# Substitutions in a minibinder against TtuA

A methionine sits on a strand of the HTH-type transcriptional regulator TtuA, offering a nonpolar foothold near a loop of acidic and polar residues. A helical minibinder of 65 residues is modelled across this surface.

Target sequence: MSYLDNVRVFVRVVELGTLSAAGRDQRVTPAVASNRIKELERHLGVRLFNRTTRKLSPTEHGRVFYDGAVKIIEAVNEAEGAIADLSRNPKGSLRITAPLGIGRRLIASGIPEFHDKYPDIEVRVRLSDHNVDILAEGVDVAFKLGVLEDSNLRMRGILNCERVLCASPDYLAGRGVPANADALIADKHDCLLLRYPGSKEYFWTLVTADGPRKFEVAGPYDSDDGDVLTQWALEGRGIINKPLFEVKAYLREGRLVEILKDSPPAPVQLAAIYPHKRFQDPKVRLMIDFMAERCQRLIGKLLQDEPAAAASSG

Starting binder sequence: MTLEEFLEKVRRELRREVRRYRRRGADLELYKEYFLNKYQFEFMNLFDVTFREFKRLFERAMRGV

Backbone model:
């Protein structure tokens, strides 16, 4: 067991960059973390980190060993997780994050049901449209809707979500309907962008007849809250780029109109993101499985026609 | 299907798409980004890797397209 503990510390030092961060993660002191690295190096007969900086950078041997070490830890976690599943007595606390919109409507609204199924699991929910540093904040699972970022995290894909461009009839009456994607720029359409601190992207990737293209779109105001953007679009203030399930009802009611159907936005993905070791925790697997099924079912309903308003979804 | 077989399948698809649109000024780097995002979901579910591992493997496999 001491060897595996040393390997776990090594992996976290590589991922988090310091002994103190890895120690906090592994619930050991920086001195203990340092000793575990030294024991591992002694066992392997090589140095895994360069000694010339306060920030630990891996040696060539360290990089090679890291790739294998992650697989070792995953195999141990899978074996232990399989035993825990047979026991079926999960308890403790989960910290999760989700975006504001789907967090309120799909994720957080499902937490009481999850707790009813697993009453010994306490759930702590944080909703934010900003990127959350999952490792630094001790988050067990982050649900995200969007293009995923470079990270050393695991992902469980839930849904591929189609997106649409849409605007209100009033906006289109006043500003015209863009004939093609280039008209968004040429006719200076008001494109309402989701922006937050640190975001410098002003592009929509639209899938045109000539394949995917980036369009540097602009608008007179933006927000870090996607529901604010939808409200502005409903008030005739511009064009939005949204997952179809979020606006389907407004399209059905005619309050928003889909535009540029031949050049739709690239789809986005709904996923659960977690540290590689967290998936072997039965609480983490149960939460992800529960929310995956729930989101697939509820988003499926949102995409169907309502029975009273149209022919039922079949 | 192995990881290498999956990536070779994706590589062939990317090559066909880029060739189809090259005369219209297709942006190879944008196509690579689009394909990276398109296939990350399926790849990571099938092969239980991190995004960083997927990205490294993908970029190596798409070299020379």
């Amino acid at each position: 067991m001491s060897y595996l503990d040393n390997v776990r510390v090594f992996v976290r030092v590589v991922e988090l960059g310091t002994l103190s961060a890895a120690g906090r993660d592994q619930r050991v002191t920086p001195a203990v973390a340092s000793n575990r690295i030294k024991e591992l190096e002694r066992h392997l007969g090589v140095r895994l980190f360069n000694r010339t900086t306060r920030k630990l950078s891996p040696t060539e041997h360290g990089r090679v060993f890291y790739d294998g070490a992650v697989k070792i830890i995953e195999a141990v976690n899978e074996a232990e997780g399989a035993i825990a599943d047979l026991s079926r007595n999960p308890k403790g606390s989960l910290r999760i994050t989700a975006p504001l919109g789907i967090g309120r409507r799909l994720i957080a609204s499902g937490i009481p049901e999850f707790h009813d199924k697993y009453p010994d699991i306490e759930v702590r929910v944080r909703l934010s449209d900003h990127n959350v540093d999952i490792l630094a904040e001790g988050v067990d699972v982050a649900f995200k809707l969007g293009v995923l970022e470079d990270s050393n995290l695991r992902m469980r894909g839930i849904l591929n979500c189609e997106r649409v461009l849409c605007a209100s009839p009033d906006y289109l009456a006043g500003r015209g309907v863009p004939a093609n994607a280039d008209a968004l720029i040429a006719d200076k359409h008001d494109c309402l962008l989701l922006r937050y601190p640190g975001s410098k992207e002003y592009f929509w990737t639209l899938v045109t007849a000539d394949g995917p293209r980036k369009f540097e779109v602009a608008g007179p105001y933006d927000s870090d809250d996607g529901d604010v953007l939808t409200q502005w679009a409903l008030e005739g203030r511009g064009i939005i780029n949204k997952p179809l399930f979020e606006v389907k009802a407004y399209l059905r009611e005619g309050r928003l109109v889909e535009i540029l159907k031949d050049s739709p936005p690239a789809p986005v993905q709904l996923a659960a993101i977690y540290p590689h070791k967290r998936f072997q925790d039965p609480k983490v697997r149960l939460m992800i499985d529960f929310m995956a099924e729930r989101c697939q079912r509820l988003i499926g309903k949102l995409l169907q026609d309502e029975p009273a308003a149209a022919a039922s979804s079949g | 299907m192995t990881l290498e077989e999956f990536l070779e399948k994706v590589r062939r698809e990317l090559r066909r798409e880029v060739r189809r649109y090259r005369r219209r000024g297709a942006d190879l780097e944008l196509y690579k980004e689009y394909f990276l995002n398109k296939y990350q979901f399926e790849f990571m579910n099938l092969f239980d890797v991190t995004f960083r591992e997927f990205k490294r493997l993908f970029e190596r496999a798409m070299r020379g397209v």

All structures and binding outcomes here are computed, not measured.

At the start, the binder's second helix lies against target Met155, Gly157 and Gln269 and reaches a patch around target Pro212. Its third helix meets the target loop containing Asp150. Each trial modifies the working design, the best binder so far, and only an improvement is carried forward.

## Trial 1: R56A

The predicted effect of R56A is neutral for binding. Neither arginine nor alanine at this position in the binder's third helix makes a lasting contact with the target, which suggests that the long, charged side chain is dispensable. The working design keeps Arg56.

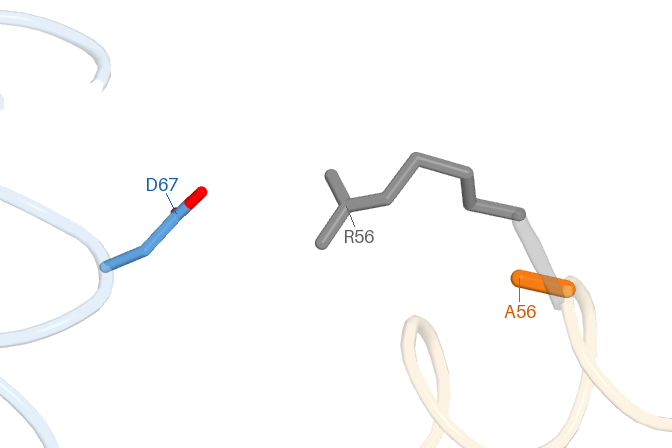
R56A is shown with target Asp67, with the old side chain in gray, the new one in orange and the target residue in blue. The close-ups each come from a single predicted structure, whose polar contacts are dashed; some don't hold up in repeat predictions, and the text doesn't count them.

## Trial 2: N45I/F51M

The verdict on N45I/F51M is reduced predicted binding. Binder Asn45, in the second helix, hydrogen-bonds to the backbone of target Gly157, while Phe51, in the third, rests on target Glu149 and Asp150. The variant cannot be placed reliably on the target, so its contacts are unknown. An isoleucine side chain cannot supply the hydrogen bond, a possible cause, but the trial does not separate the substitutions. Both are dropped.

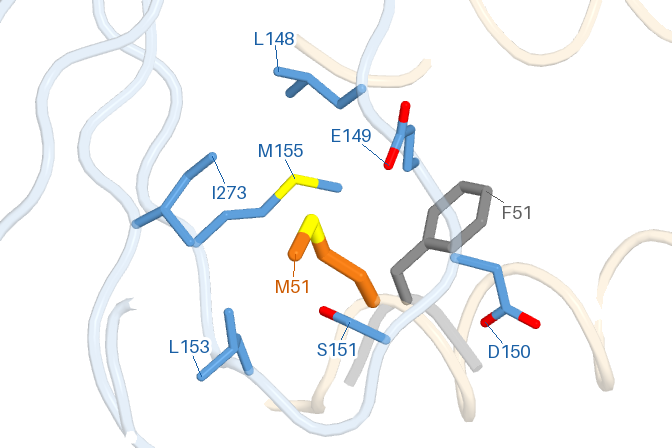
F51M is shown with target Glu149, Asp150, Leu153 and Met155.

## Trial 3: Q40I

Adding Q40I to the binder should make binding no different. Gln40, in the second helix, packs against target Leu148; isoleucine does the same and also reaches target Gln269. The added contact brings no evident benefit, and Gln40 stays.

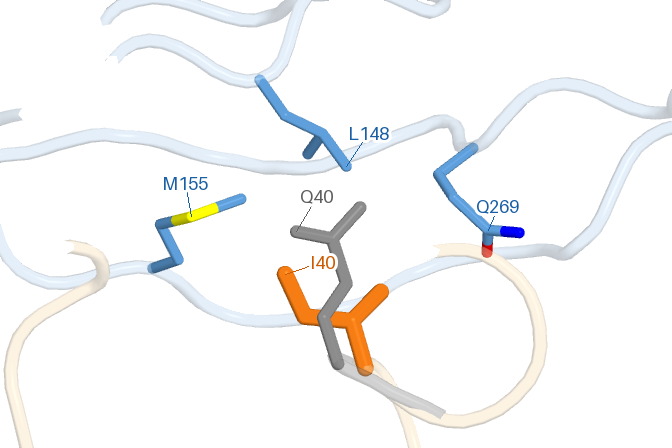
Q40I is shown with target Leu148, Met155 and Gln269, the old binder laid onto the new pose.

## Trial 4: L30M/F41Y/E53I/R56N

The computed affinity of the L30M/F41Y/E53I/R56N variant comes out behind that of the working design. In the binder's second helix, Leu30 lies on target Pro212, Arg213 and Lys214, and Phe41 on target Met155, Gly157, Ile158 and Gln269. Binder Glu53 and Arg56 have no steady partners on the target.

The variant has no dependable pose to inspect. A tyrosine hydroxyl might fit poorly at position 41, but any of the four substitutions could contribute. None is retained.

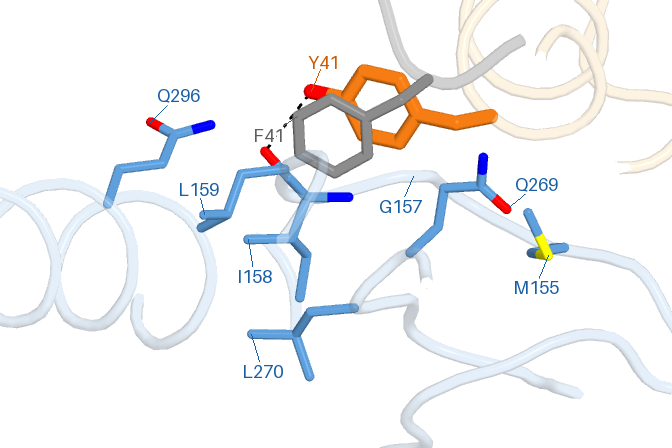
F41Y is shown with target Met155, Gly157, Ile158 and Gln269.

## Trial 5: F41M/T50S

Carrying F41M/T50S, the binder is expected to attach more firmly. Met41 preserves the ring's contacts with target Met155, Gly157 and Gln269, and exchanges Ile158 for Leu159 and Asn160. In the binder loop before the third helix, Ser50 still touches target Asn152 but loses threonine's contact with Leu153. Binder Asp48 also gains a backbone hydrogen bond to target Arg154.

A flexible methionine may follow the target strand better than a rigid ring, although its contribution cannot be separated from that of serine. Both enter the working design.

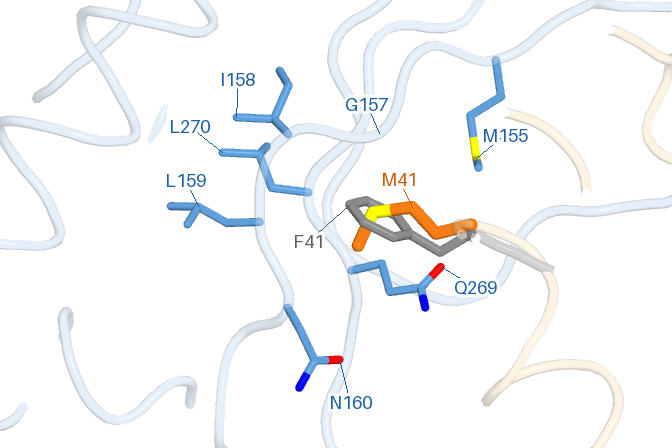
F41M is shown with target Met155, Gly157, Leu159, Asn160 and Gln269, the old binder laid onto the new pose.

## Trial 6: F51M

On its own, F51M has a neutral effect on modelled binding. In the working design, Phe51 lies against target Leu148, Glu149 and Asp150 and shares a backbone hydrogen bond with Leu153. Methionine packs instead against the nonpolar target residues Leu153, Met155 and Ile273, and adds a backbone bond with Ser151.

Losses elsewhere may offset these gains: binder Glu33 loses its salt bridge to target Lys214, and Gln40 its hydrogen bond to target Gln269. Phe51 stays. The result points toward N45I as the difficulty in trial 2, although the background has since changed.

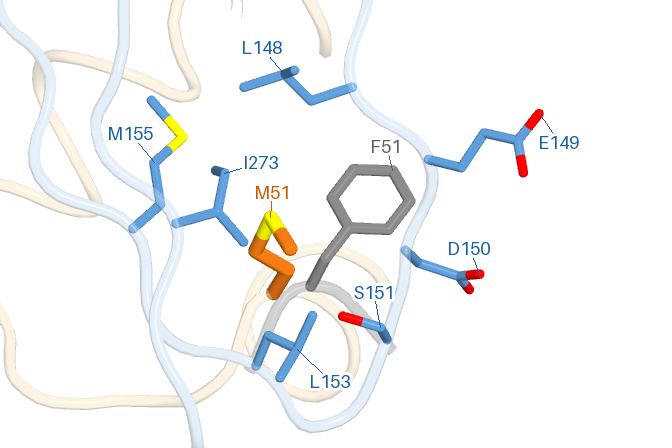
F51M is shown with target Leu148, Ser151, Leu153, Met155 and Ile273.

## Trial 7: Y34T

The prediction for Y34T is reduced binding. Tyr34, in the binder's second helix, spans target Val207, Pro212 and Ala266, whereas threonine reaches only Pro212. The salt bridge from binder Glu33 to target Lys214 also disappears. Threonine is probably too short to cover this nonpolar patch, and it is not adopted.

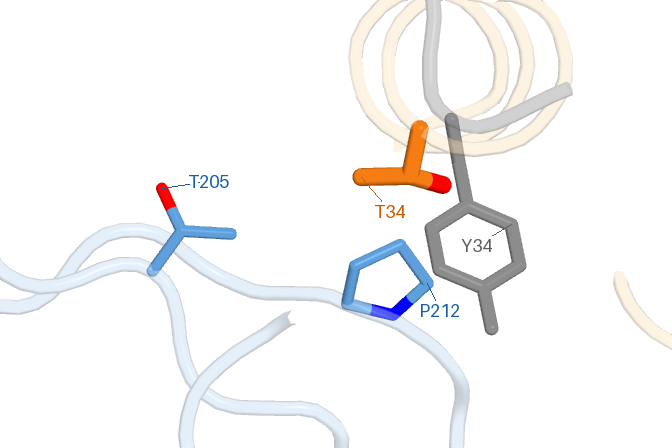
Y34T is shown with target Thr205 and Pro212, the old binder laid onto the new pose.

## Trial 8: Y34F

Introducing Y34F should leave binding about the same. Phenylalanine covers target Val207, Pro212 and Ala266 as tyrosine does. Read alongside Y34T, this suggests that the ring does the work and the hydroxyl adds little. The working design keeps Tyr34.

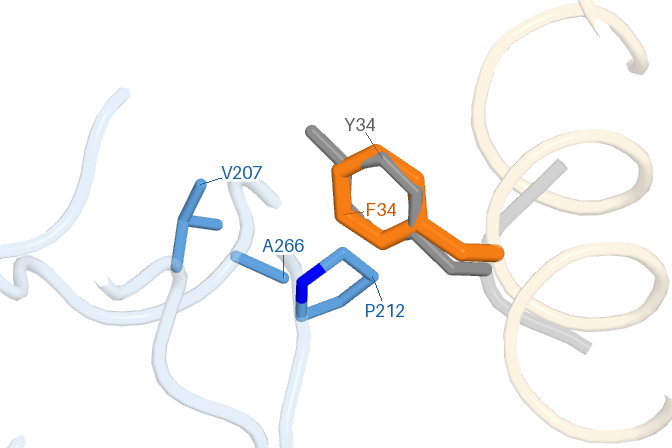
Y34F is shown with target Val207, Pro212 and Ala266.

## Trial 9: M41S

Set against the working design, the M41S variant falls behind in predicted affinity. Binder Met41 touches target Met155, Gly157, Leu159, Asn160 and Gln269; serine retains only Gln269. Hydrogen bonds from binder Asn37 and Gln40 to that glutamine are lost too. A small polar side chain apparently leaves the strand uncovered and unsettles its neighbors, so Met41 remains.

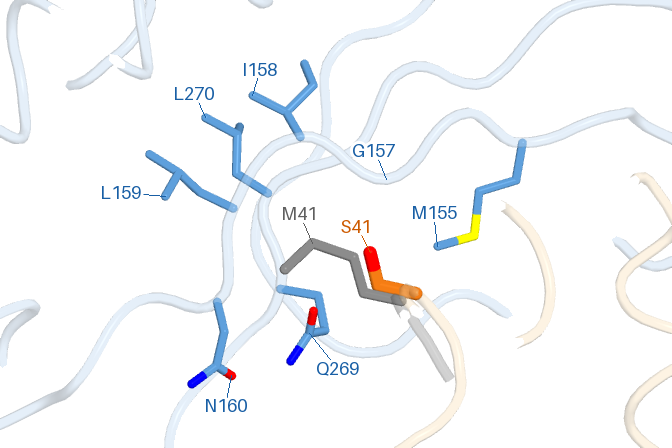
M41S is shown with target Met155, Gly157, Leu159, Asn160 and Gln269.

## Trial 10: L30D/M41A

With L30D/M41A, the binder is predicted to attach less firmly. Asp30 only grazes the target stretch from Pro212 to Lys214, where leucine packs, and forms no salt bridge despite the basic residues there. Ala41 keeps target Met155 and Gln269 but gives up Gly157, Leu159 and Asn160. Lost nonpolar packing is a likely cause, consistent with M41S, though each position's share is unknown. Neither substitution is kept.

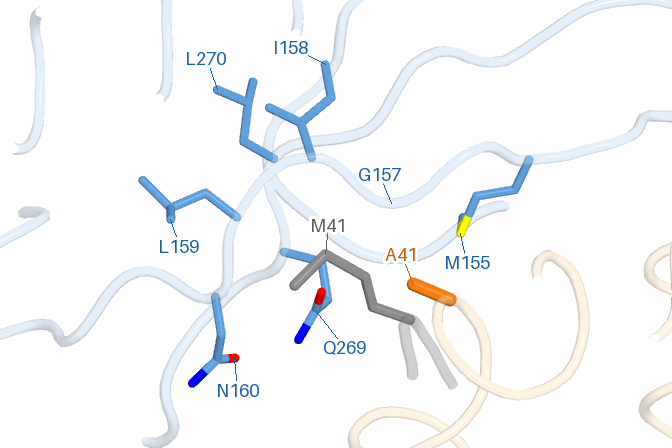
M41A is shown with target Met155, Gly157, Leu159, Asn160 and Gln269.

## Trial 11: F51L

The computed effect of F51L is favorable for binding. Leucine leaves phenylalanine's acidic partners, target Glu149 and Asp150, for Leu153, Met155 and Ile273, while still touching Leu148. Its backbone hydrogen-bonds with both target Ser151 and Leu153.

This nonpolar cluster plausibly suits an aliphatic side chain. Reaching it is not sufficient, however, since methionine does so without benefit. Leucine's branched shape may fit with less disturbance, as the salt bridge from binder Glu33 to target Lys214 survives here. Leu51 joins the working design.

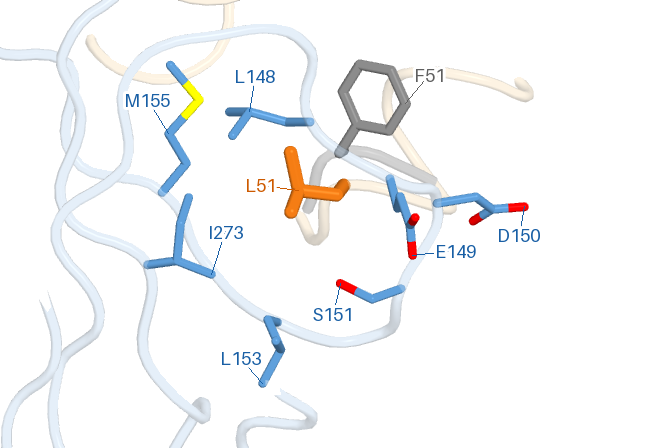
F51L is shown with target Leu148, Ser151, Leu153, Met155 and Ile273.

## Trial 12: A26L/L30V/F54Y/K55R

The verdict on A26L/L30V/F54Y/K55R is improved binding in the model. Binder Val30 covers the same target residues as leucine: Pro212, Arg213 and Lys214. Binder positions 26, in a loop, and 54, in the third helix, make no persistent target contact before or after. Binder Lys55 packs against target Asp150, whereas arginine merely brushes it and Leu148, and binder Met41 loses touch with target Met155.

These contacts do not explain the gain, and no single substitution can be credited. All four are carried forward.

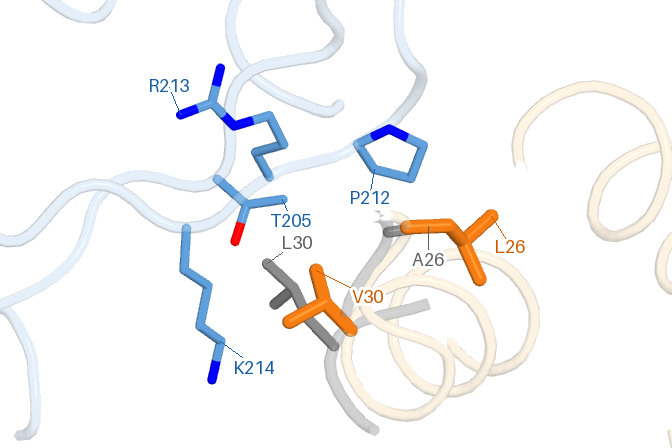
L30V and A26L are shown with target Thr205, Pro212, Arg213 and Lys214.

## Trial 13: Y21F/V49M/L51S/F58Y

Adding Y21F/V49M/L51S/F58Y should make binding weaker. Binder position 21, in the first helix, still rests on target Asp210, loop position 49 remains at the margin, and position 58 has no steady contact either way.

The main change is at binder position 51. Serine gains hydrogen bonds to target Glu149 and Ser151 and touches Leu148, but forfeits leucine's packing on Leu153, Met155 and Ile273. Polar bonds must compete with water and may not repay that loss, although the other substitutions could also matter. The set is discarded.

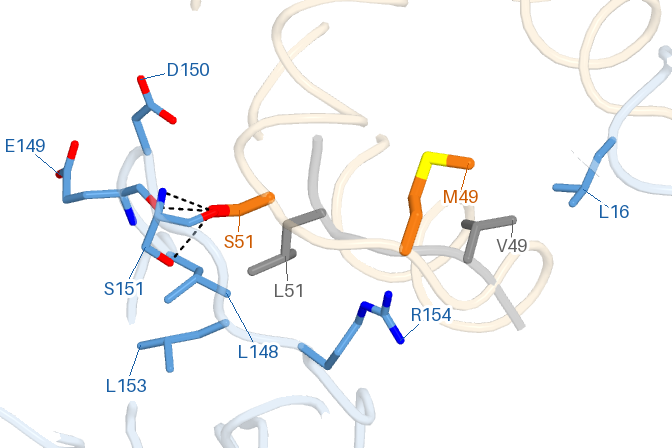
L51S and V49M are shown with target Leu148, Glu149, Ser151, Leu153 and Arg154.

## Trial 14: M1L

The modelled affinity of the M1L variant comes out even with that of the working design. Met1, at the binder's amino terminus, only skims target Tyr66 and Asp67, and leucine makes no lasting contact. So light a touch probably contributes little. Met1 stays.

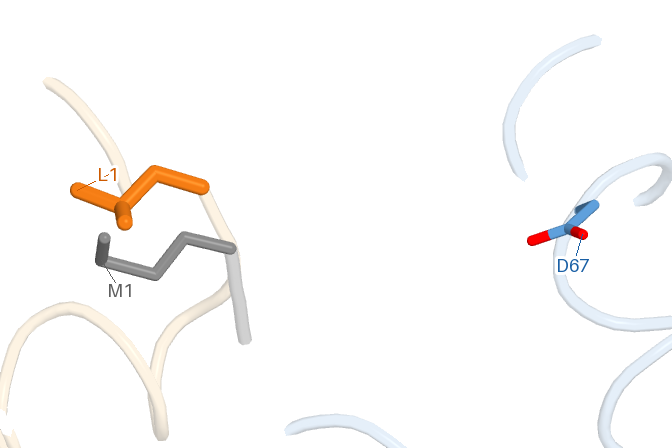
M1L is shown with target Asp67.

## Trial 15: L3I

Carrying L3I, the binder should attach about as firmly as before. Both isomers pack against target Glu15 from the binder's first helix, so this contact seems indifferent to where the side chain branches. Leu3 is retained.

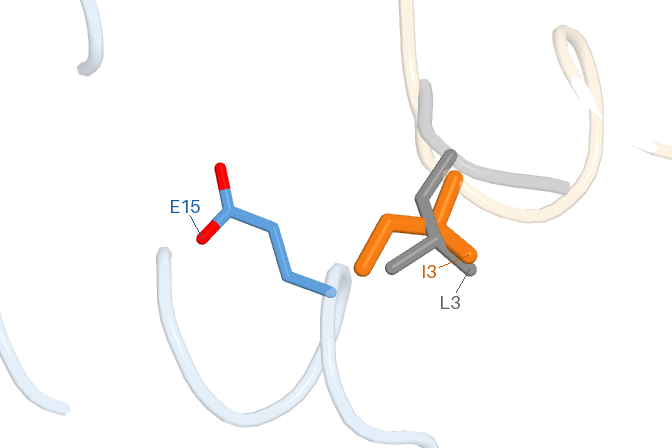
L3I is shown with target Glu15.

## Trial 16: R24W/Y31R

The predicted effect of R24W/Y31R is unfavorable for binding. Arg24, in a binder loop, forms a salt bridge with target Asp210, whereas uncharged tryptophan finds no steady partner. Tyr31, in the second helix, lies on target Gly211 and Pro212; arginine keeps Pro212 and hydrogen-bonds to the backbone of Asp210.

Binder Arg23 takes up a salt bridge with target Asp210, but this apparently fails to compensate for losing the original bridge, the tyrosine ring or both. Neither substitution is adopted.

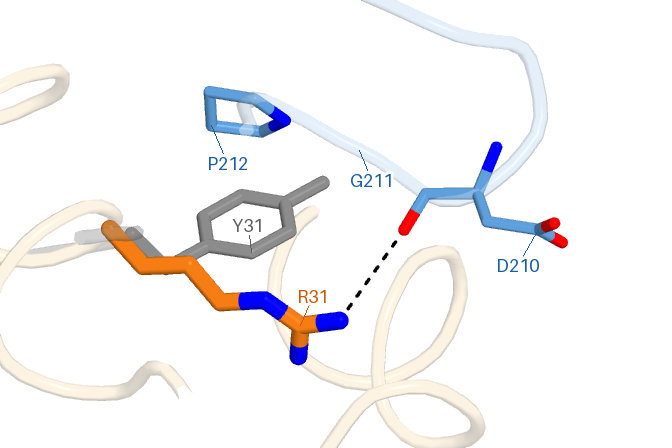
Y31R is shown with target Asp210, Gly211 and Pro212.

## The resulting design: A26L/L30V/F41M/T50S/F51L/F54Y/K55R

The best design combines the substitutions of trials 5, 11 and 12. Its predicted binding is far better than that of the starting binder, and its interface is modelled with confidence.

Final binder sequence: MTLEEFLEKVRRELRREVRRYRRRGLDLEVYKEYFLNKYQMEFMNLFDVSLREYRRLFERAMRGV

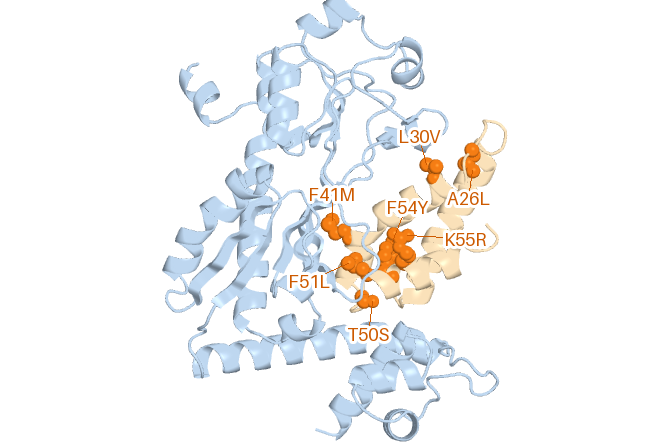
The whole final complex is shown with the target in pale blue, the binder in pale orange and the side chains that differ from the start as orange spheres.

## What TtuA wants from a binder

The predictions favor nonpolar side chains fitted to three parts of the target. At binder position 51, leucine suits the cluster of target Leu153, Met155 and Ile273 better than phenylalanine or methionine. At position 41, methionine, introduced together with Ser50, extends along target Gly157, Leu159 and Asn160. At position 34, either tyrosine or phenylalanine covers target Val207, Pro212 and Ala266, with valine or leucine at position 30 packing alongside.

Polar contacts surround this packing in the favored design, though none is tested alone. Binder Arg24, Glu33, Asp48 and Arg52 pair with target Asp210, Lys214, Arg154 and Asp150, respectively, and binder Asn45 bonds to the backbone of target Gly157.

The predictions argue most directly against small polar residues at binder positions 34 and 41. On the less certain evidence of combined substitutions, they also discourage serine at 51, aspartate at 30, alanine or tyrosine at 41, isoleucine at 45, and the R24W/Y31R pair. Overall, they favor keeping the target's nonpolar patches covered, even where a smaller side chain offers new hydrogen bonds.